A helical minibinder against ribosomal protein bL9

The binder covers a surface of bL9, a protein of the large ribosomal subunit, here from Bacteroidota, where short strands and loops meet neighboring helices. Leucine and isoleucine side chains form a hydrophobic patch, bordered by asparagines and basic residues. Every structure and outcome here is computed, and none has been checked by experiment.

Target sequence: MQIIMLQDVDKVGYKHDVVTVKDGFGRNYLIPNGLAIIANKSNLGRLAEMTRREDAQEQKRLDEYKEIAKAVNGKTLEILAKAGTSGKIFGSITPLMVHTALESQYNVDIPRKKIVMPEGAKVLGEYELVLNLHKEVSATMNMNLTDESGKTTVREEEAPATSEEE

Starting binder sequence: SSEAELFARLMERAERVPGVYELSLAEMRRLLDRAYRELLAEEGLADEVSEDEIMDAVSAGLMDLAIEKEARAARRAQQ

Predicted starting complex, target first:
Amino acid sequence: MQIIMLQDVDKVGYKHDVVTVKDGFGRNYLIPNGLAIIANKSNLGRLAEMTRREDAQEQKRLDEYKEIAKAVNGKTLEILAKAGTSGKIFGSITPLMVHTALESQYNVDIPRKKIVMPEGAKVLGEYELVLNLHKEVSATMNMNLTDESGKTTVREEEAPATSEEE
Amino acid sequence: SSEAELFARLMERAERVPGVYELSLAEMRRLLDRAYRELLAEEGLADEVSEDEIMDAVSAGLMDLAIEKEARAARRAQQ
């Protein structure tokens, strides 16, 4: 069945995409949870109008994207991940994790589709994160991937300064 | 057509709910589904409208609410 996405859903599609999914997945999960709607003729017409508004909104938001880029460009984004003793993370870093961190740390709402995930982020450390905010606006951040437990074997520089010195 | 009138009444009821545009999309969908089924019952049409037709109307209403929610957010961001 064809559906129109109303929210970003990992491995399915981005907001306002028209995607084809198995009928059961669409009818029993995506649609009932408000994640998508059926792509019938009427709703495709609504999508066309929404796309026109979205394009106009993106043009109006150019100055906002420039301010967002100014606020975050060259800055560090802290990402917490579970890692083993070697520093190798369990799983992978997702665009959702980056989006959430951007909102909490910099109070910016950047669509996941505008986030370019760094390649090879499999160990703790620093990575280059690229944000393609607009056709004419981009930003680059330092993504600092740290252990979620935070207080284990590799934080010796911070351990003596925690509770007793702060 | 009565379908267009029912849809207009659905949207009127949904848009009157205080804080409707602050709801999640899942909450909006549940509100629309309940409101439409109540409307069908009031009109004596509960047995004449299929589940697919209900899903279509609720989906259209959800998209209209989502469009308006985003329009409101855009107006606030310009201030």
């Amino acid at each position: 069945m064809q559906i129109i996405m109303l929210q970003d859903v990992d491995k399915v599609g981005y907001k306002h995409d028209v995607v084809t999914v198995k009928d059961g997945f669409g009818r029993n999960y995506l649609i009932p949870n408000g994640l998508a709607i059926i792509a019938n003729k009427s709703n495709l017409g609504r999508l066309a109008e929404m796309t026109r508004r979205e394009d106009a909104q993106e043009q109006k938001r150019l100055d906002e994207y420039k301010e967002i880029a100014k606020a975050v460009n060259g800055k560090t984004l802290e990402i917490l991940a579970k890692a083993g003793t070697s520093g190798k993370i369990f799983g992978s870093i997702t665009p959702l994790m980056v989006h959430t961190a951007l909102e909490s740390q910099y109070n910016v709402d950047i669509p996941r589709k505008k986030i370019v995930m760094p390649e090879g982020a499999k160990v703790l450390g620093e990575y280059e994160l690229v944000l393609n905010l607009h056709k004419e606006v981009s930003a680059t951040m330092n993504m600092n991937l740290t252990d979620e437990s935070g207080k284990t074997t590799v934080r010796e520089e911070e351990a003596p300064a925690t509770s007793e010195e702060e | 057509s009565s379908e267009a009138e029912l849809f207009a009444r659905l949207m009127e009821r949904a848009e009157r709910v205080p804080g409707v545009y602050e709801l999640s999309l899942a909450e909006m969908r549940r509100l629309l589904d309940r409101a439409y089924r109540e409307l069908l019952a009031e009109e004596g049409l509960a047995d004449e409208v299929s589940e697919d037709e209900i899903m279509d109307a609720v989906s259209a209403g959800l998209m209209d609410l989502a469009i308006e929610k985003e329009a409101r957010a855009a107006r606030r961001a310009q201030q």

The 79-residue binder meets the target with its second helix, through L25 and R29, and with its third, from D52 to E70. Each mutant is made from the best design so far, the current lead, and compared with it.

1. The binder mutations D52W and I67Y go in together, and predicted affinity falls. In the starting design, D52 forms a salt bridge with target R27, while I67 rests against target M50. The mutant cannot be placed reliably on the target. Losing the charge pair or adding aromatic bulk could be responsible, but the two mutations cannot be separated.

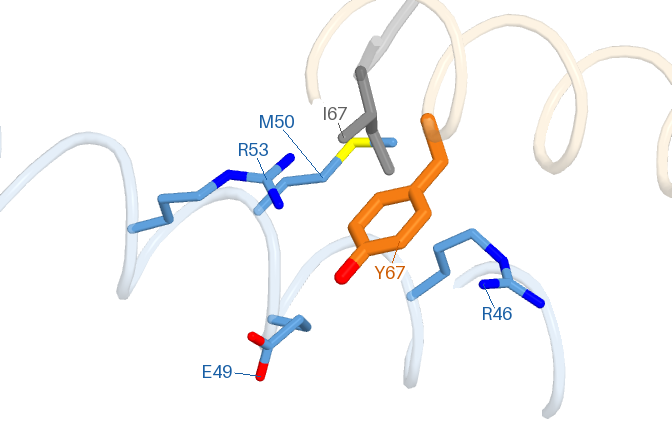
I67Y beside target R46, E49, M50 and R53, with the old side chain gray, the new one orange and the target's residues blue. These views use one predicted model apiece and draw its polar contacts as dashes; the description keeps to bonds found in a majority of the models.

2. With D64L, also in the third helix, the modelled interaction gets weaker. The aspartate lies against target R46 and pairs with its charge. No trustworthy complex emerges for the leucine, which suggests that a nonpolar side chain of similar size cannot replace that salt bridge.

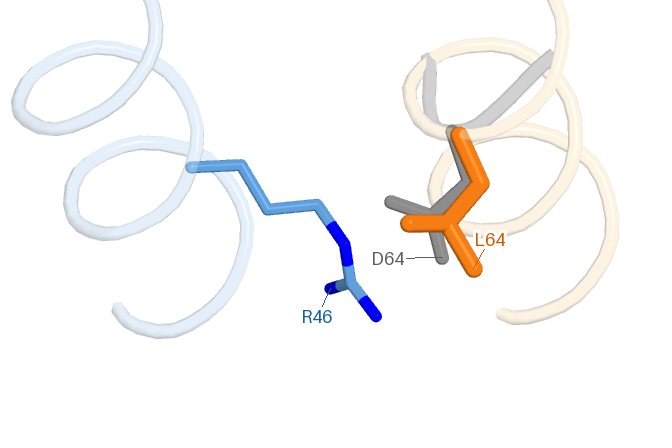
D64L near target R46, with the mutant laid onto the earlier design's pose.

3. Predicted affinity is lower for R29K, in the second helix. The arginine touches target I31 and P32 and donates a hydrogen bond to the I31 backbone. Lysine keeps the charge but lacks the flat guanidinium group, and the binding mode becomes uncertain. Positive charge alone appears insufficient here.

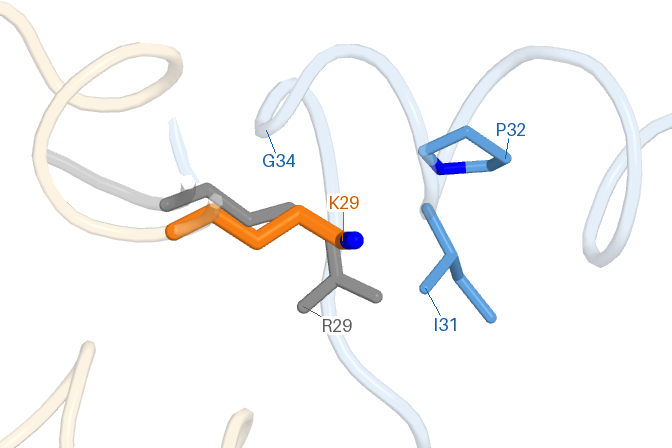
R29K with target I31, P32 and G34.

4. L62F weakens the modelled interaction. The leucine, midway along the third helix, sits against target L6 and I37 in the hydrophobic patch. Phenylalanine is also nonpolar, yet this mutant has no convincing placement, perhaps because the ring is the wrong shape for the space.

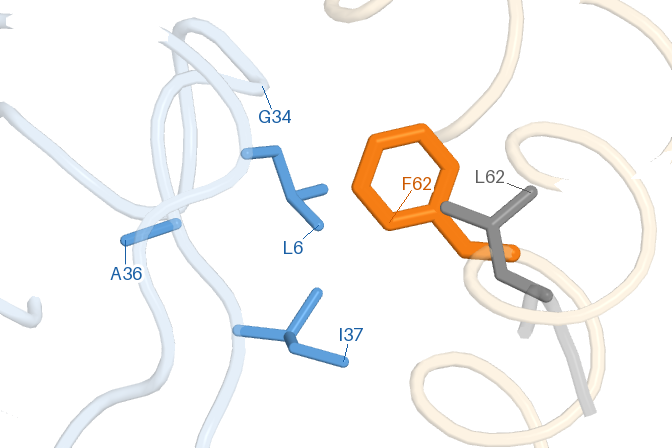
L62F among target L6, G34, A36 and I37.

5. Next door, M63F raises predicted affinity. The methionine contacts target I37, R46 and L47; the phenylalanine keeps these and reaches L6 and M50 as well. A broad, rigid ring probably fills this hydrophobic space between strand, loop and helix more completely. Elsewhere, binder A26 meets target N33 and binder D56 hydrogen-bonds to target N40, while binder D64 loses its packing against R46 but keeps the salt bridge. This mutant becomes the current lead.

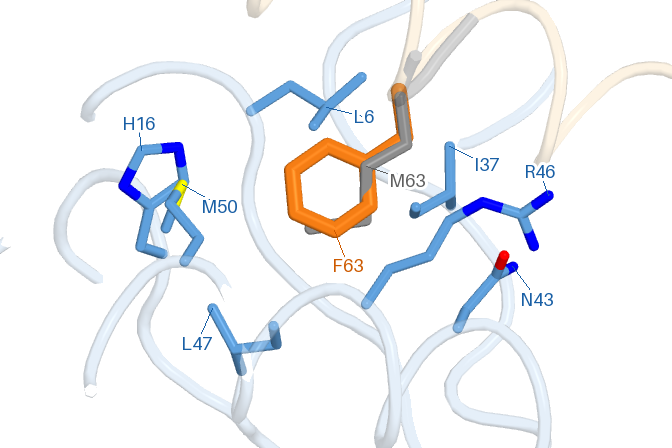
M63F surrounded by target L6, H16, I37, N43, R46, L47 and M50.

6. For S59D, in the third helix, predicted affinity falls. Like the serine, the aspartate touches target I37, and it adds a hydrogen bond to target N43. Binder A60 and E70 also gain packing against target R46 and K15, respectively. However, binder D52 loses its salt bridge with R27, and binder L62 loses contact with I37. A larger, charged group beside the hydrophobic patch may shift the helix at a cost the new contacts do not repay.

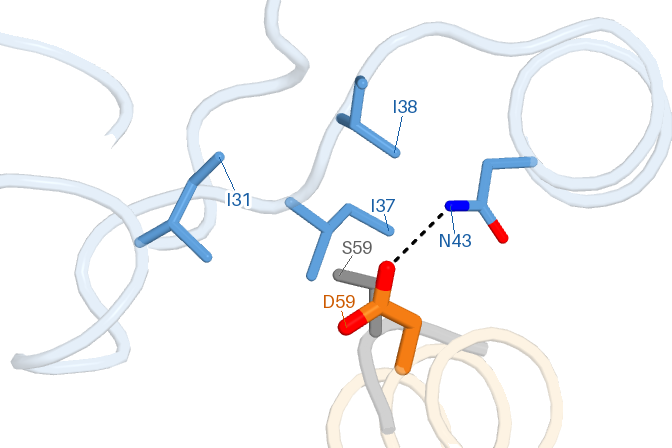
S59D with target I31, I37, I38 and N43.

7. Combining F63M with D64E makes the modelled interaction weaker. The first mutation removes the ring from its site around target L6, I37 and L47, and the second lengthens the acid that pairs with target R46. The resulting complex is too uncertain to interpret. Mutant 5 suggests that returning to methionine is costly, so the effect of the glutamate remains unknown.

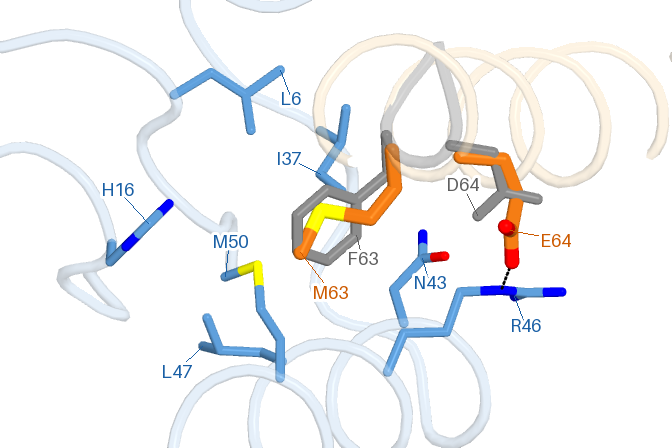
F63M and D64E near target L6, H16, I37, N43, R46, L47 and M50.

8. L25F and A60E come as a pair, and predicted affinity rises sharply. In the second helix, F25 covers the same target loop residues as the leucine, L6, Q7 and G34. In the third, A60 only grazes target N43 and R46, whereas E60 hydrogen-bonds to target N40 and lies against S42 and R46. Binder F63 picks up target N43, and binder R29 gives up its hydrogen bond to the I31 backbone. Both a broader face at 25 and a longer reach at 60 could help, though neither can be credited alone. Both are carried into the current lead.

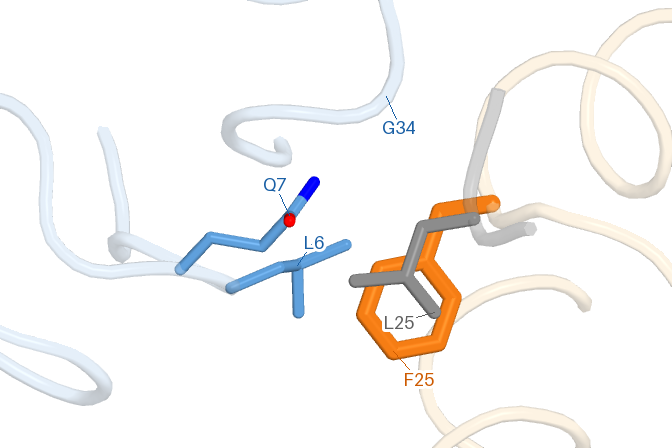
L25F against target L6, Q7 and G34.

9. With F25L and F63I together, predicted affinity is much lower. The mutations remove one ring from the target loops at L6, Q7 and G34 and another from the site between I37 and M50, leaving no dependable binding mode. Smaller aliphatic side chains may cover these surfaces poorly, but how the loss divides between them is unresolved.

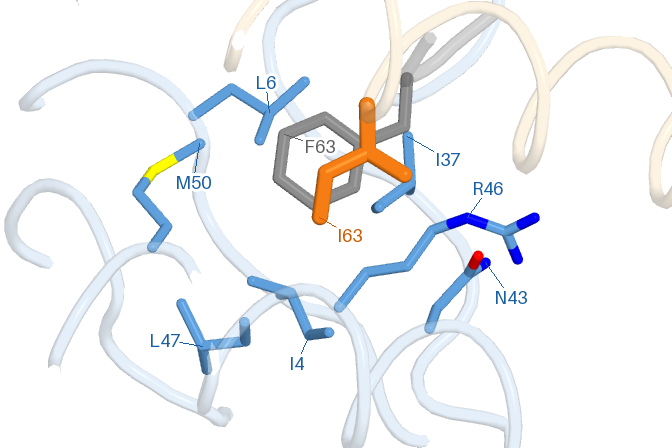
F63I with target I4, L6, I37, N43, R46, L47 and M50.

10. Shortening the acid with E60D lowers predicted affinity. The aspartate keeps the hydrogen bond to target N40 and adds one to N43, and binder I67 gains contact with target R46. What disappears is the glutamate's packing against target S42 and R46. That coverage seems to be worth more than an extra hydrogen bond.

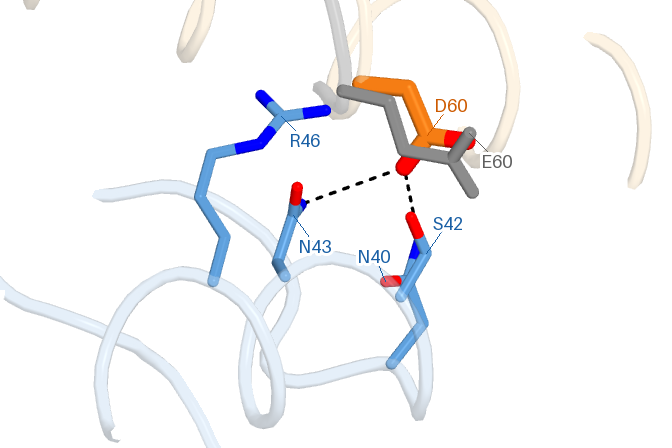
E60D beside target N40, S42, N43 and R46.

11. E60I leaves predicted affinity about the same. Isoleucine gives up the hydrogen bond and the contact with target R46, but lies against target N40 and S42, and binder D56 also packs against N40. Position 60 therefore appears not to need a charge. Glutamate and isoleucine both touch S42, which aspartate misses, so that packing may be what matters. The current lead keeps E60.

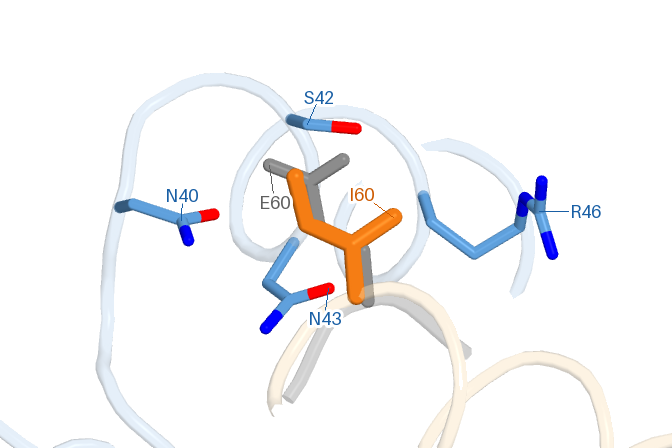
E60I beside target N40, S42, N43 and R46.

12. When R29K is made in the current lead, the modelled interaction gets much weaker. Here the arginine touches target I31 and P32, while the lysine retains only I31. The backbone hydrogen bond is already absent from the current lead, so the likelier cause is the loss of a flat surface against the proline.

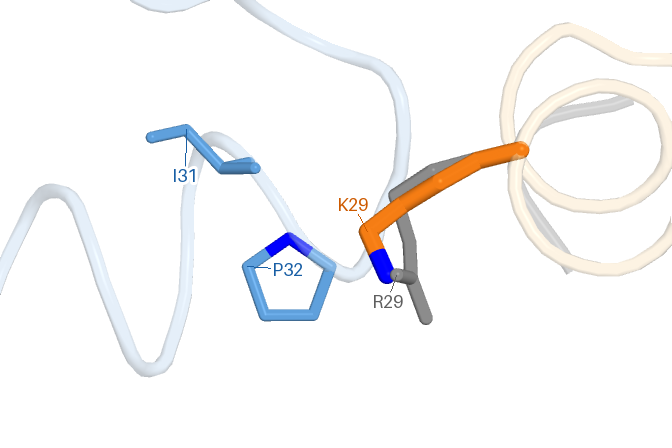
R29K next to target I31 and P32.

13. Predicted affinity falls steeply with L62D. The leucine's partners are target L6 and I37, and the mutant has no credible position on the target. Aspartate would have to shed water to sit against these hydrocarbon side chains, which offer nothing to balance its charge, a plausible reason for the loss.

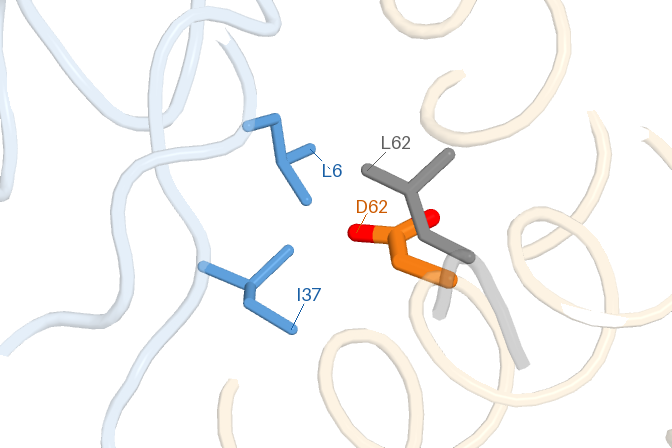
L62D facing target L6 and I37.

14. L62F, now in the current lead, gives a much lower predicted affinity. The ring keeps the leucine's contacts with target L6 and I37 and adds G34, so the contacts alone do not explain the result. Taken with mutants 4 and 13, it suggests that this site selects for leucine's shape as well as its hydrophobicity.

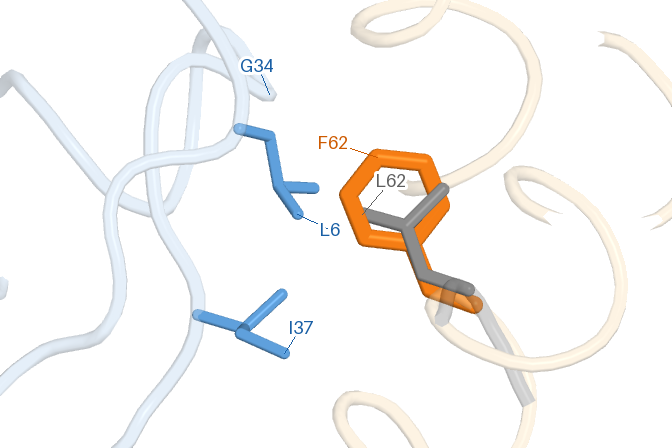
L62F with target L6, G34 and I37.

15. With R29H, the modelled interaction gets stronger. Histidine touches target I31 and P32 just as arginine does, and binder I67 gains contact with target R46. The local contacts do not show why histidine is preferred. Still, both side chains end in a planar group, which lysine lacks, and a compact ring may settle against the proline more readily. This mutant becomes the current lead.

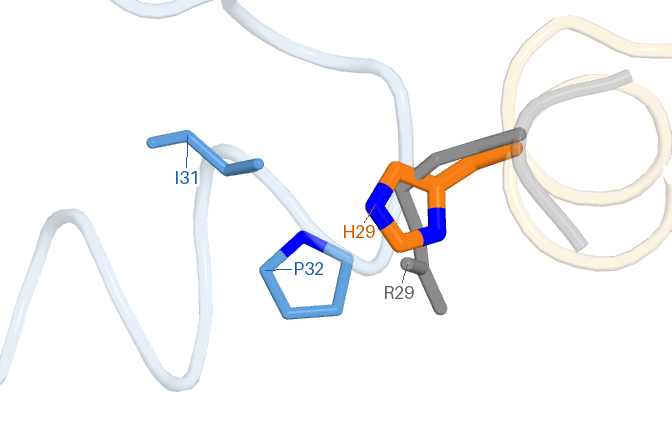
R29H against target I31 and P32.

The best design overall is mutant 15, which carries L25F, R29H, A60E and M63F. Its complex is modelled with confidence, and its predicted affinity is far higher than that of the starting design.

Final binder sequence: SSEAELFARLMERAERVPGVYELSFAEMHRLLDRAYRELLAEEGLADEVSEDEIMDAVSEGLFDLAIEKEARAARRAQQ

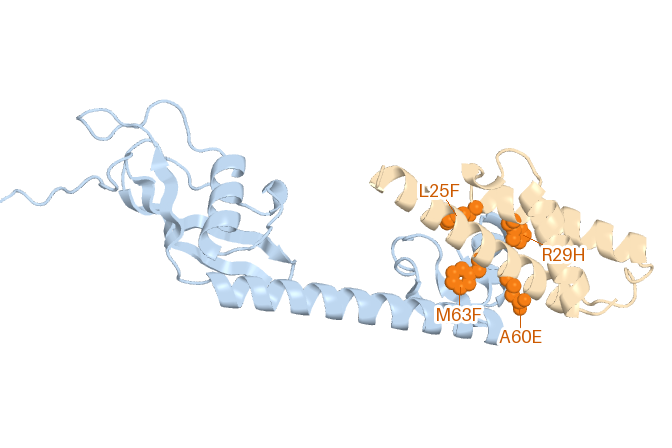
The whole final complex, with the target pale blue, the binder pale orange and the side chains that differ from the start as orange spheres.

For this target, the predictions favor a closely fitted hydrophobic center: phenylalanine at binder position 63, spanning target L6, I37, L47 and M50, with leucine at 62 and a small serine at 59, which in the final model hydrogen-bonds to the target I38 backbone. On the second helix they favor a planar side chain at 29 against target I31 and P32, preferably histidine. Phenylalanine at 25 belongs to the best design, although it is never tested alone. Position 60 does best with a side chain that reaches target S42, either glutamate or isoleucine. Around the edge, binder D52, D64 and E70 pair with target R27, R46 and K15, though only D64 is changed in isolation. The predictions argue against aspartate at 59, 60 or 62, phenylalanine at 62, lysine at 29 and leucine in place of the acid at 64.